Substitutions at the interface of a minibinder with azurin

A histidine ringed by methionines and other nonpolar residues marks the site studied here on azurin, a bacterial copper protein that carries electrons. The starting design is a 66-residue minibinder that meets this surface with helices 1 and 3.

Target sequence: MNIIILFLSAFLSFSTATNPGTNVATEITVEANDRMQFDTKEISVKAGEKITLTLKHVGKLPKQAMGHNWVLLKEGVVVKDFAMEAMKAKDNDYLPKDSKDVIVATELLGGGETDTITFEAPAKGTYTFICTFPGHYGIMQGTFVVS

Starting binder sequence: DFKDFVDDTFKKFSEFAKEKLGENSEELVKILEKLKEAVKKSGSEEVWALAQMKASELILKAIENQ

Predicted structure:
């Protein structure tokens, strides 16, 4: 009876057979709260990774008073200038439509809400992520490092 | 513009406070109005950020204490 041997061979073959064509998926959870804070100021990923990022608003306040999104900006964007433009985009939840400066963004969330986005890591470099709700970007920002 | 966003956001803070606290929100709403006017007088993004954090703290503490 060789059932145990067959199982051991199958497991070892699967765990060692994966080659360059298999992408590593990175799952990231970011929390934002009623104290106007993200729970992290730095995210590090590898170039070529497929990223699944979930933003959770863990507070109680409504979107219109303490709204939070997670917005990843292209390298070299002047954050203050972008944030001032985002402030004008009230009708699009403070995300400028068709912005050339945005890599990816979540929806704007109120307390208890969650949004999940999937995207490819951009080129190697250092990027800024922010919340675009008016007045939040100075505190609610961090670095997104692709190495 | 900046002052319009300050007005809009503090309106939502006050509406939320009234919804959660009813008549017990009266003093808190007065404090929120003073905070709003201080932000508008300052014209400062930094003061605005701190004021949002303070407004949130005051509302949540009041809800916790009822």
């Amino acid at each position: 009876m060789n059932i145990i041997i067959l199982f051991l061979s199958a497991f070892l073959s699967f765990s060692t057979a994966t080659n360059p064509g298999t992408n590593v998926a990175t799952e990231i959870t970011v929390e934002a709260n009623d104290r106007m804070q993200f729970d992290t100021k730095e995210i590090s990923v590898k170039a070529g990774e497929k990223i699944t990022l979930t933003l959770k608003h863990v507070g109680k306040l409504p979107k219109q008073a303490m709204g939070h999104n997670w917005v990843l900006l292209k390298e070299g964007v002047v954050v203050k200038d972008f944030a001032m433009e985002a402030m004008k985009a009230k009708d699009n939840d403070y995300l400028p439509k068709d912005s050339k400066d945005v890599i990816v963004a979540t929806e704007l969330l109120g307390g208890g809400e969650t949004d999940t986005i999937t995207f490819e890591a951009p080129a190697k470099g250092t990027y800024t992520f922010i919340c675009t709700f008016p007045g939040h970007y100075g505190i609610m920002q961090g670095t997104f490092v692709v190495s | 513009d900046f002052k319009d966003f300050v007005d809009d956001t503090f309106k939502k803070f006050s509406e939320f406070a009234k919804e959660k606290l009813g008549e017990n929100s009266e003093e808190l709403v007065k404090i929120l109005e003073k905070l709003k006017e201080a932000v508008k007088k300052s014209g400062s993004e930094e003061v605005w950020a701190l004021a949002q954090m303070k407004a949130s703290e005051l509302i949540l503490k009041a809800i916790e204490n009822q």

All structures are computed, and the binding effects estimated from them have not been tested experimentally. In each round, a script makes one or more substitutions in the current lead, the best binder so far, and the variant is compared with that lead.

Round 1 tests T9F+A49V+S56N. Binder Thr9 rests against target Ala65 and Phe133, Ala49 grazes target Met36, Gly135 and Ile139, and Ser56 hydrogen-bonds to the target's Asp34 backbone. All told, the variant is predicted to bind far more weakly, and the starting design stays. Phe9 keeps the same partners and Val49 presses on target Met36 and Gly135, while Asn56 trades the hydrogen bond for contact with target Leu61 and Met66. Every side chain grows, so crowding is plausible.

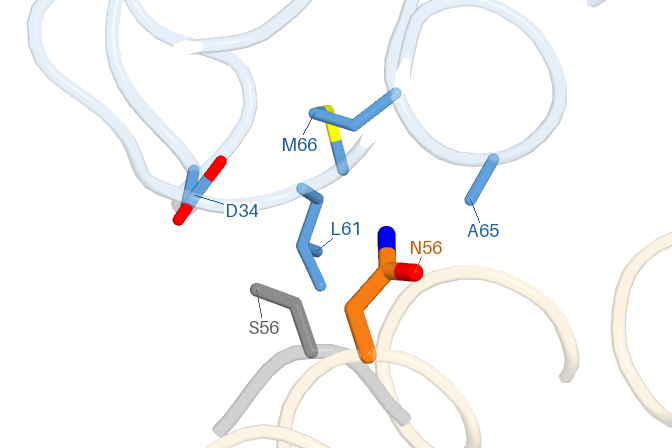
S56N near target Asp34, Leu61 and Met66, with the old side chain gray, the new one orange and target residues blue. Only one of the repeated predictions is pictured each time, with dashes for its possible hydrogen bonds; the discussion ignores those that don't recur across predictions.

Round 2 makes E45M in helix 3, where Glu45 hydrogen-bonds to target Tyr137. In the models, E45M appears to boost binding, and the variant becomes the current lead. Met45 gives up that bond and lies against target Met87 and Gly135. A flexible nonpolar chain probably suits this patch better than a carboxylate, which is costly to remove from water.

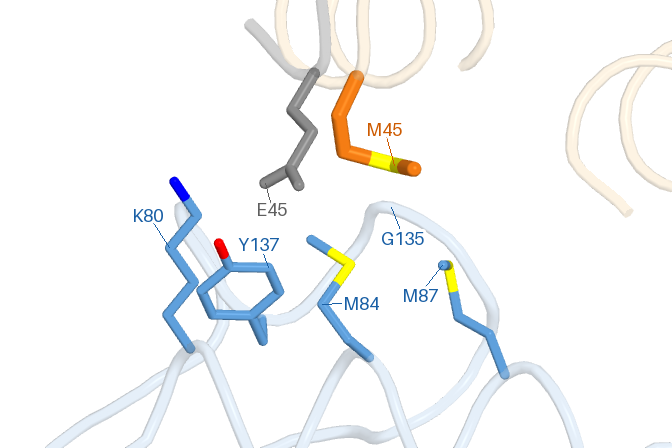
E45M beside target Met84, Met87, Gly135 and Tyr137.

Round 3 combines M45L+M53W+I59A. Met45 contacts target Met87 and Gly135, Met53 target Met36 and Ile139, and Ile59 target Leu61. Put simply, this binder is expected to stick far less tightly, and it is dropped. Leu45 retains only target Met87, Trp53 shifts to target Arg35, and Ala59 makes no lasting contact. Nonpolar packing thins along helix 3, which may explain the loss.

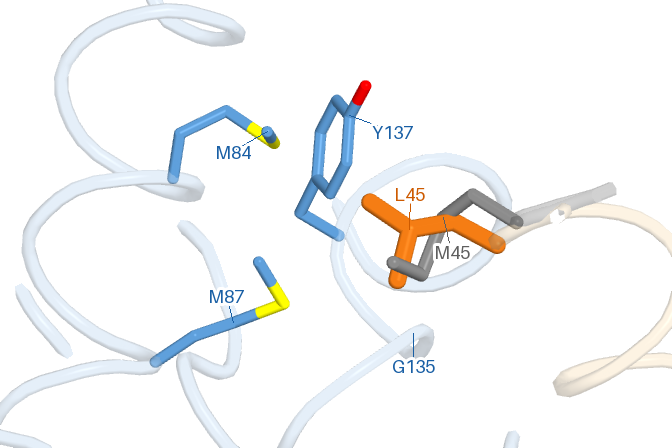
M45L beside target Met84, Met87 and Gly135.

Round 4 applies M45W+A49S+L60M. Met45 lies on target Met87 and Gly135, Ala49 brushes target Met36 and Gly135, and Leu60 meets target Asp34. The computed result: binding deteriorates sharply versus the current lead, which stays. Trp45 reaches target Met87 and Pro134, Ser49 bonds to the target's Gly135 backbone, and Met60 moves to target Lys60 and Leu61. Binder Gln52 loses its bond to target Pro134 and helix 1 contacts shift, suggesting a less favorable seating.

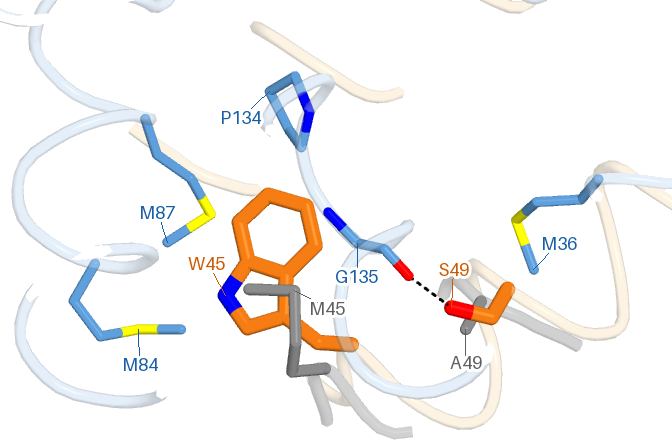
M45W+A49S among target Met36, Met87, Pro134 and Gly135.

Round 5 alters helix 1 with F5I+K12I+F13K. Phe5 touches target Met87 and Pro134, Lys12 target Gln64 and Ala65, and Phe13 target Leu61 and Ala65. What follows for predicted binding is a large impairment, and the variant is set aside. Both isoleucines keep the old partners, while Lys13 leaves target Leu61 and bonds to the target's Ala65 backbone. Losing aromatic bulk and partly burying a charge could both contribute.

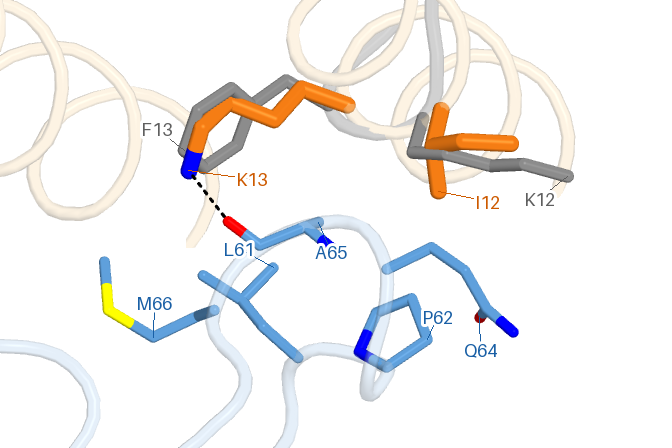
K12I+F13K near target Leu61, Gln64 and Ala65.

Round 6 introduces K12E+F13Y+M53Y+S56E. Lys12 and Phe13 share target Ala65, Met53 contacts target Met36 and Ile139, and Ser56 bonds to the target's Asp34 backbone. All told, modelled binding is far weaker, and the current lead stands. The variant cannot be placed reliably, so its contacts are unknown. Repulsion between binder Glu56 and target Asp34 is one possibility.

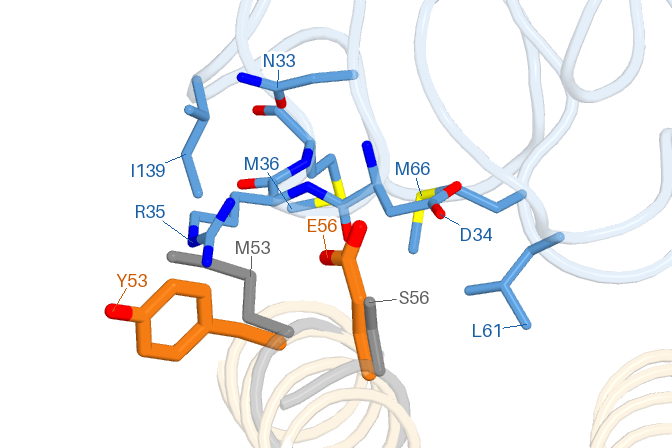
M53Y+S56E laid onto the earlier design's pose, near target Asp34, Arg35 and Met36.

Round 7 tests W48F+M53I+L60N. Trp48 hydrogen-bonds to the target's Pro134 backbone, Met53 touches target Met36 and Ile139, and Leu60 rests on target Asp34. By computation, the set appears to boost binding, and it is carried forward. Phe48 sits against target Pro134, Ile53 keeps target Met36, and Asn60 hydrogen-bonds to target Asp34, although binder Ser56 loses its own bond there. An amide plausibly suits that acidic residue better than leucine, but the gain belongs to the whole set.

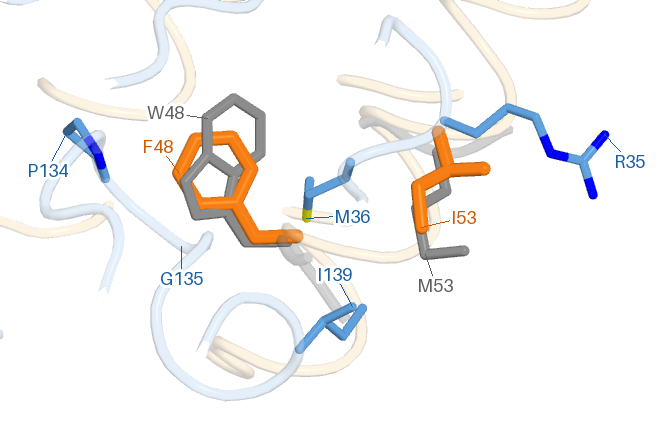
W48F+M53I beside target Met36, Pro134 and Ile139.

Round 8 makes S56T, at a serine that now lies against target Asp34 and Leu61. Put simply, S56T is predicted to make the binder stick far less tightly, so serine stays. Thr56 keeps both partners and adds target Met66. Since the only addition is a methyl group, the likely cause is a space too tight for a branched side chain, perhaps compounded by threonine's modest helix propensity.

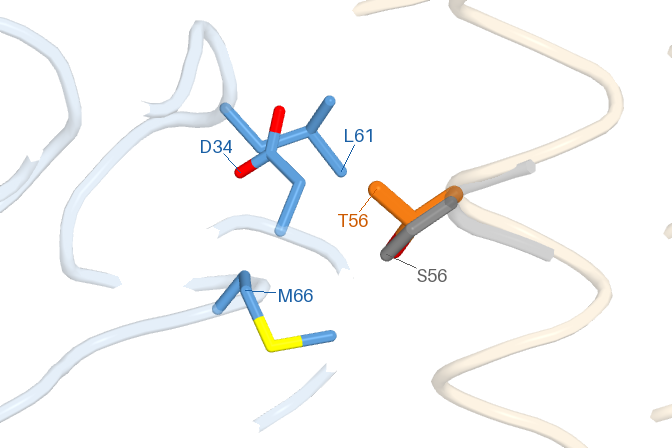
S56T among target Asp34, Leu61 and Met66.

Round 9 combines D8N+K12R+F16K+Q52R. Asp8 forms a salt bridge with target Lys90, Lys12 touches target Gln64 and Ala65, and Phe16 covers target Leu61 and Pro62. Gln52 contacts target Met36 and hydrogen-bonds to target His136 and the Pro134 backbone. The prediction: binding deteriorates greatly versus the current lead, which is retained. No dependable bound arrangement emerges. Added positive charge over a largely nonpolar surface may be responsible.

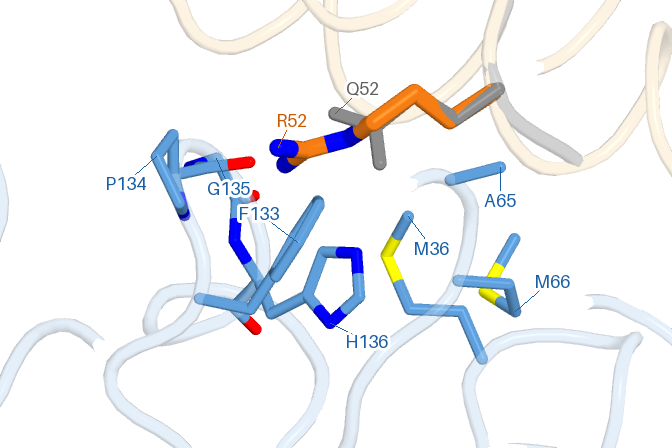
Q52R laid onto the earlier design's pose, near target Met36, Pro134 and His136.

In round 10 the binder is changed by F5G+A49I+I53Y+N60A. Phe5 contacts target Met87, Ala49 and Ile53 share target Met36, and Asn60 bonds to target Asp34. What follows for computed binding is severe impairment, and nothing is kept. The binder's placement is too uncertain for contacts to explain this, though glycine removes a packing group and can destabilize a helix.

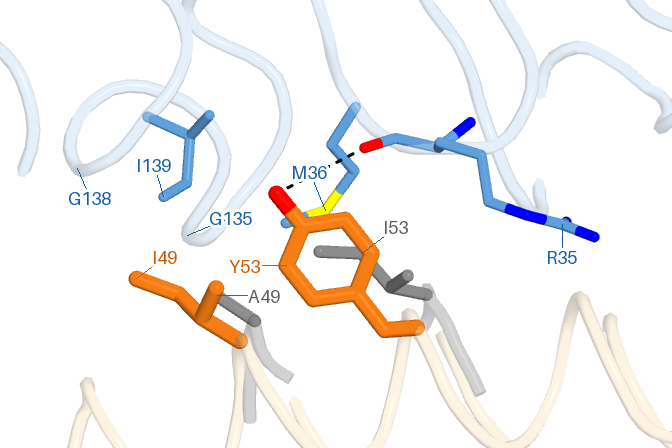
A49I+I53Y near target Arg35, Met36 and Ile139.

Round 11 applies D8E+F48L+I53F+I63V. Asp8 pairs with target Lys90, Phe48 meets target Pro134, Ile53 meets target Met36, and Ile63 grazes target Lys60. All told, the variant is predicted to bind about as well, and the current lead stays. Glu8 preserves the salt bridge, Leu48 covers target Pro134 and Gly135, Phe53 turns to target Arg35, and Val63 loses touch. Binder Gln52 loses its bond to target His136, but new packing by binder Phe2 and Phe5 may offset the losses.

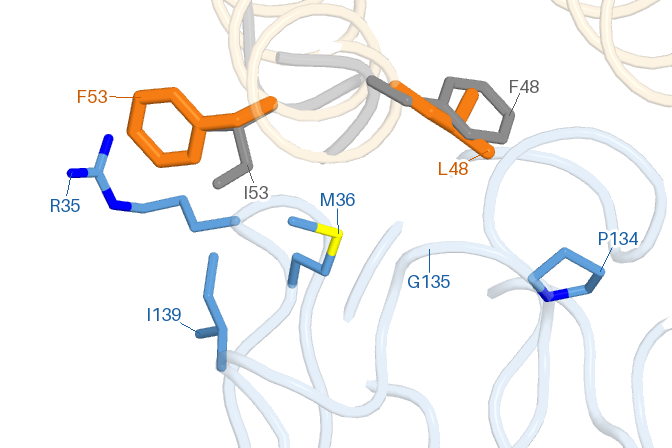
F48L+I53F beside target Arg35, Met36, Pro134 and Gly135.

Round 12 introduces F5R+T9V+F16Y+S56A. Phe5 touches target Met87, Thr9 target Ala65 and Phe133, Phe16 target Leu61 and Pro62, and Ser56 target Asp34 and Leu61. In the models, the combination appears to boost binding, and it becomes the current lead. Arg5 lies along target Met87 and Pro134 despite the like charge of target Lys90 nearby. Val9 and Tyr16 keep the old partners, Tyr16 adds a hydrogen bond to the target's Lys60 backbone, and Ala56 only skims the surface. The new bond, a less polar position 9 and a smaller position 56 could each help, but none is isolated.

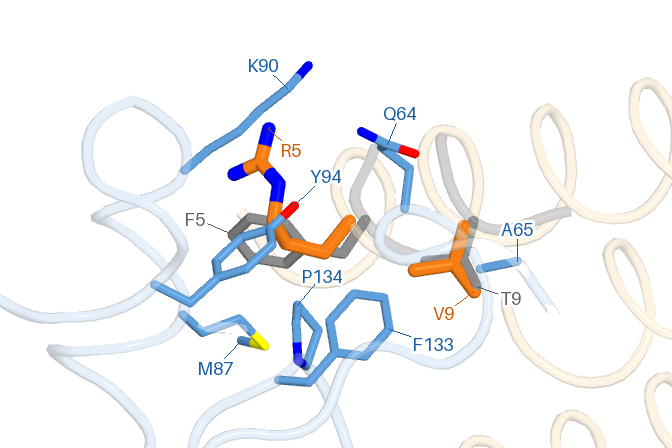
F5R+T9V among target Ala65, Met87, Lys90, Phe133 and Pro134.

Round 13 tests Y16E+Q52E+A56F. Tyr16 engages target Lys60, Leu61 and Pro62, Gln52 engages target Met36, Pro134 and His136, and Ala56 brushes target Asp34, Leu61 and Met66. Put simply, this binder is expected to hold far less tightly, and it is discarded. Modelling yields no trustworthy complex. A ring at position 56 would plausibly crowd a space that disfavors even threonine, and the new acids may add to the cost.

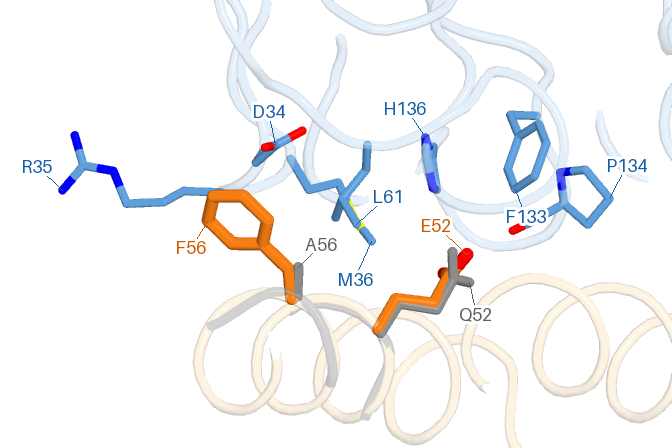
Q52E+A56F laid onto the earlier design's pose, near target Asp34, Met36, Leu61 and His136.

Round 14 makes K3E+K12A+E19K+E57D. Of these binder residues, only Lys12 has persistent partners, target Gln64 and Ala65. The modelled result: binding holds about steady versus the current lead, which is kept. Ala12 reaches the same partners and the others stay off the target, though binder Val9 loses target Ala65. The long lysine chain at position 12 seems dispensable.

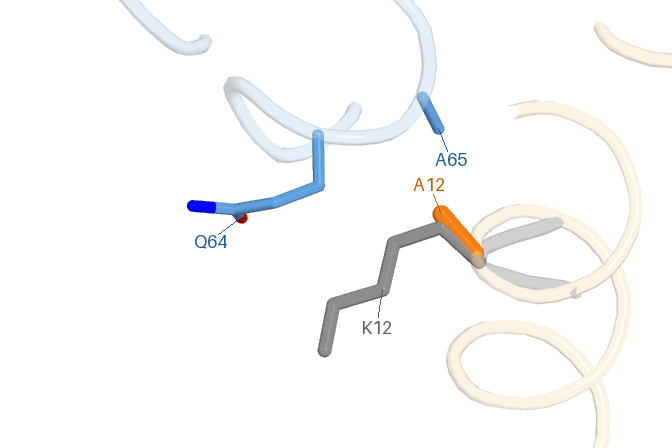
K12A beside target Gln64 and Ala65.

Round 15 changes the binder by R5K+D8E+F48A+A49I. Arg5 contacts target Met87 and Pro134, Asp8 target Lys90, Phe48 target Pro134 and Gly135, and Ala49 target Met36. A large impairment of predicted binding follows, and the variant is dropped. Lys5 bonds to the target's Met87 backbone, Glu8 keeps the salt bridge, and Ile49 extends to target Gly138 and Ile139. However, Ala48 loses contact and binder Met45 leaves target Met84 and Met87, so weakened nonpolar packing is a likely cause.

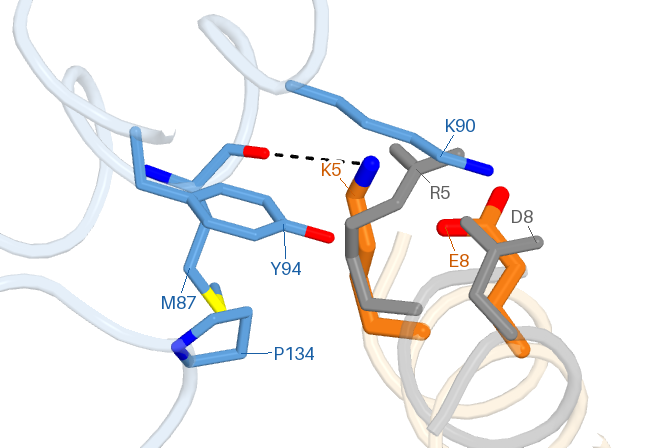
R5K+D8E near target Met87, Lys90 and Pro134.

Round 16 tests A49K, where the alanine rests on target Met36. All told, the variant is computed to bind much the same, and alanine stays. Lys49 contacts target Met36 and Ile139, while binder Phe48 loses target Gly135. The position apparently accepts a long flexible chain, perhaps because its charged tip can remain in water.

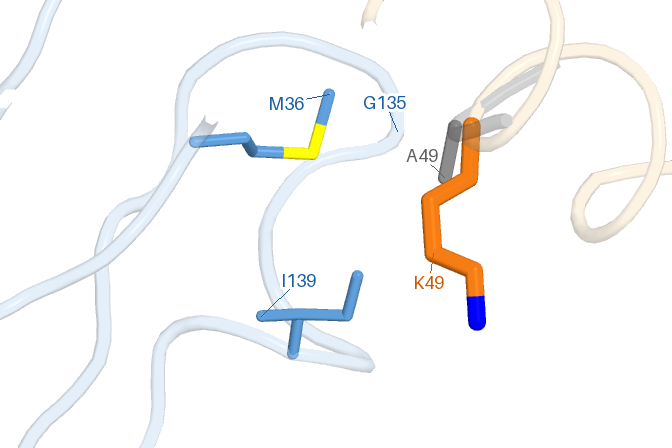
A49K beside target Met36, Gly135 and Ile139.

Round 17 makes Q52S. Gln52 lies on target Met36 and hydrogen-bonds to target His136 and the Pro134 backbone. By prediction, Q52S appears to be neutral, and it is not adopted. Ser52 lacks those bonds and merely grazes target Met36 and Met66, while binder Met45 gains target Tyr137. The glutamine's bonds may do little more than repay the cost of leaving water.

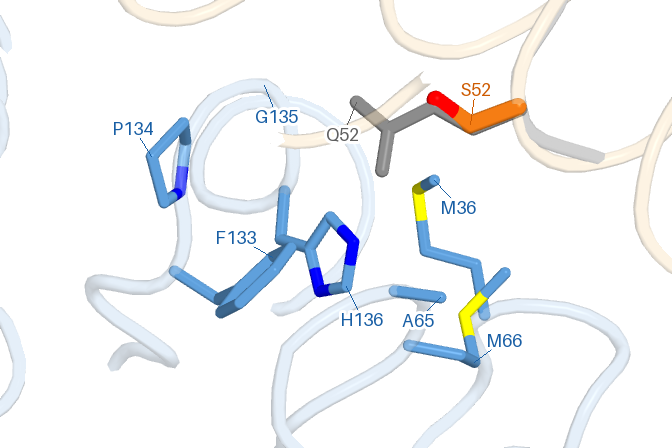
Q52S among target Met36, Met66, Pro134 and His136.

Round 18 combines F2M+D8F+F48P+A56S. Phe2 brushes target Met87, Asp8 pairs with target Lys90, Phe48 covers target Pro134 and Gly135, and Ala56 skims target Asp34, Leu61 and Met66. Put simply, the binder is predicted to stick less tightly, and the current lead stands. Met2 remains peripheral, Phe8 exchanges the salt bridge for packing against target Gln64 and Lys90, and Ser56 bonds to the target's Asp34 backbone. Pro48 makes no stable contact and may distort helix 3, a plausible source of the decline.

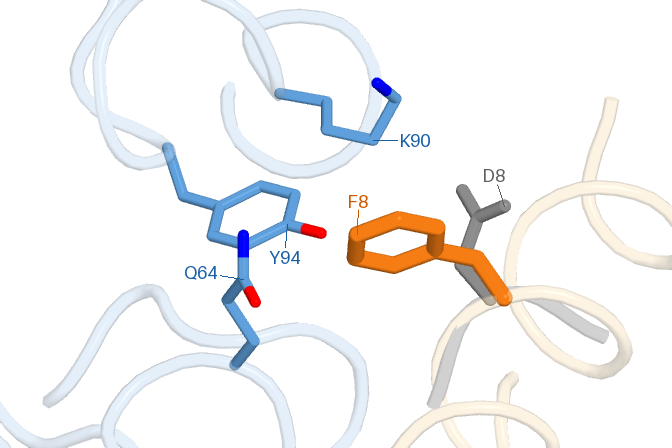
D8F near target Gln64, Lys90 and Tyr94.

Round 19 applies M45I+I59V+N60D. Met45 contacts target Met84, Met87 and Gly135, Ile59 grazes target Leu61, and Asn60 bonds to target Asp34. The computed result: binding holds roughly steady versus the current lead, which remains. Ile45 and Val59 keep the same partners. Asp60 forms a salt bridge with target Arg35 but sits near the like-charged target Asp34, and binder Tyr16 loses its hydrogen bond. These effects may cancel.

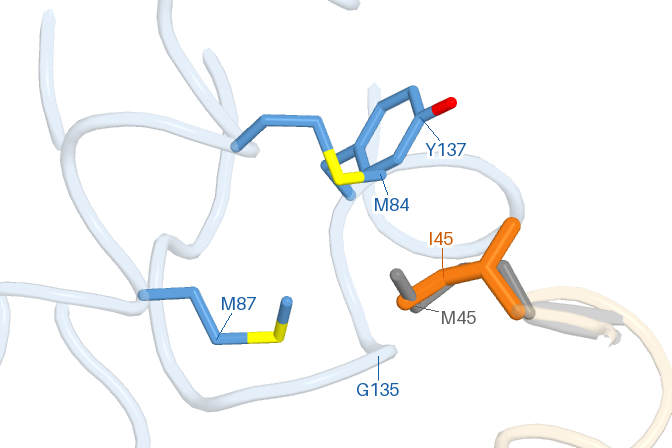
M45I beside target Met84, Met87 and Gly135.

The best design overall comes from round 12 and carries F5R+T9V+F16Y+E45M+W48F+M53I+S56A+L60N, accumulated in rounds 2, 7 and 12. It is predicted to bind far better than the starting design, and its interface is modelled with confidence.

Final binder sequence: DFKDRVDDVFKKFSEYAKEKLGENSEELVKILEKLKEAVKKSGSMEVFALAQIKAAELINKAIENQ

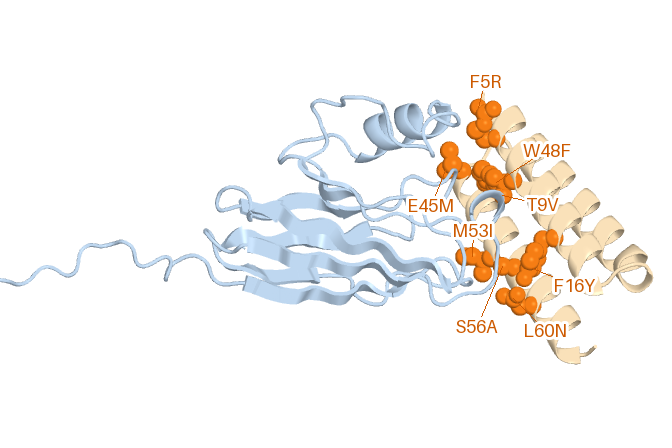
The whole final complex, with the target pale blue, the binder pale orange and side chains that differ from the start as orange spheres.

The predictions favor nonpolar coverage of azurin's methionine-rich surface by helix 3. Methionine at binder position 45, against target Met84, Met87 and Gly135, is the only gain traced to a single substitution, and isoleucine appears tolerated there. Position 48 suits a substantial hydrophobic side chain, such as phenylalanine or leucine, over target Pro134. The best design also places Ile53 on target Met36 and Asn60 by target Asp34. Position 56 is best kept very small, whereas positions 49 and 52 allow some latitude.

On helix 1, the favored combination has Arg5 along target Met87, an acid at position 8 facing target Lys90, Val9 and Phe13 at target Ala65, and Tyr16 across target Lys60 to Pro62. The predictions argue most directly against added bulk at position 56. With less certainty, because these substitutions come in groups, they also disfavor alanine or proline at 48, charges at 13, 16 or 52, and tryptophan or tyrosine at 53. Across the series, a close nonpolar fit appears to matter more to predicted binding than keeping any particular hydrogen bond.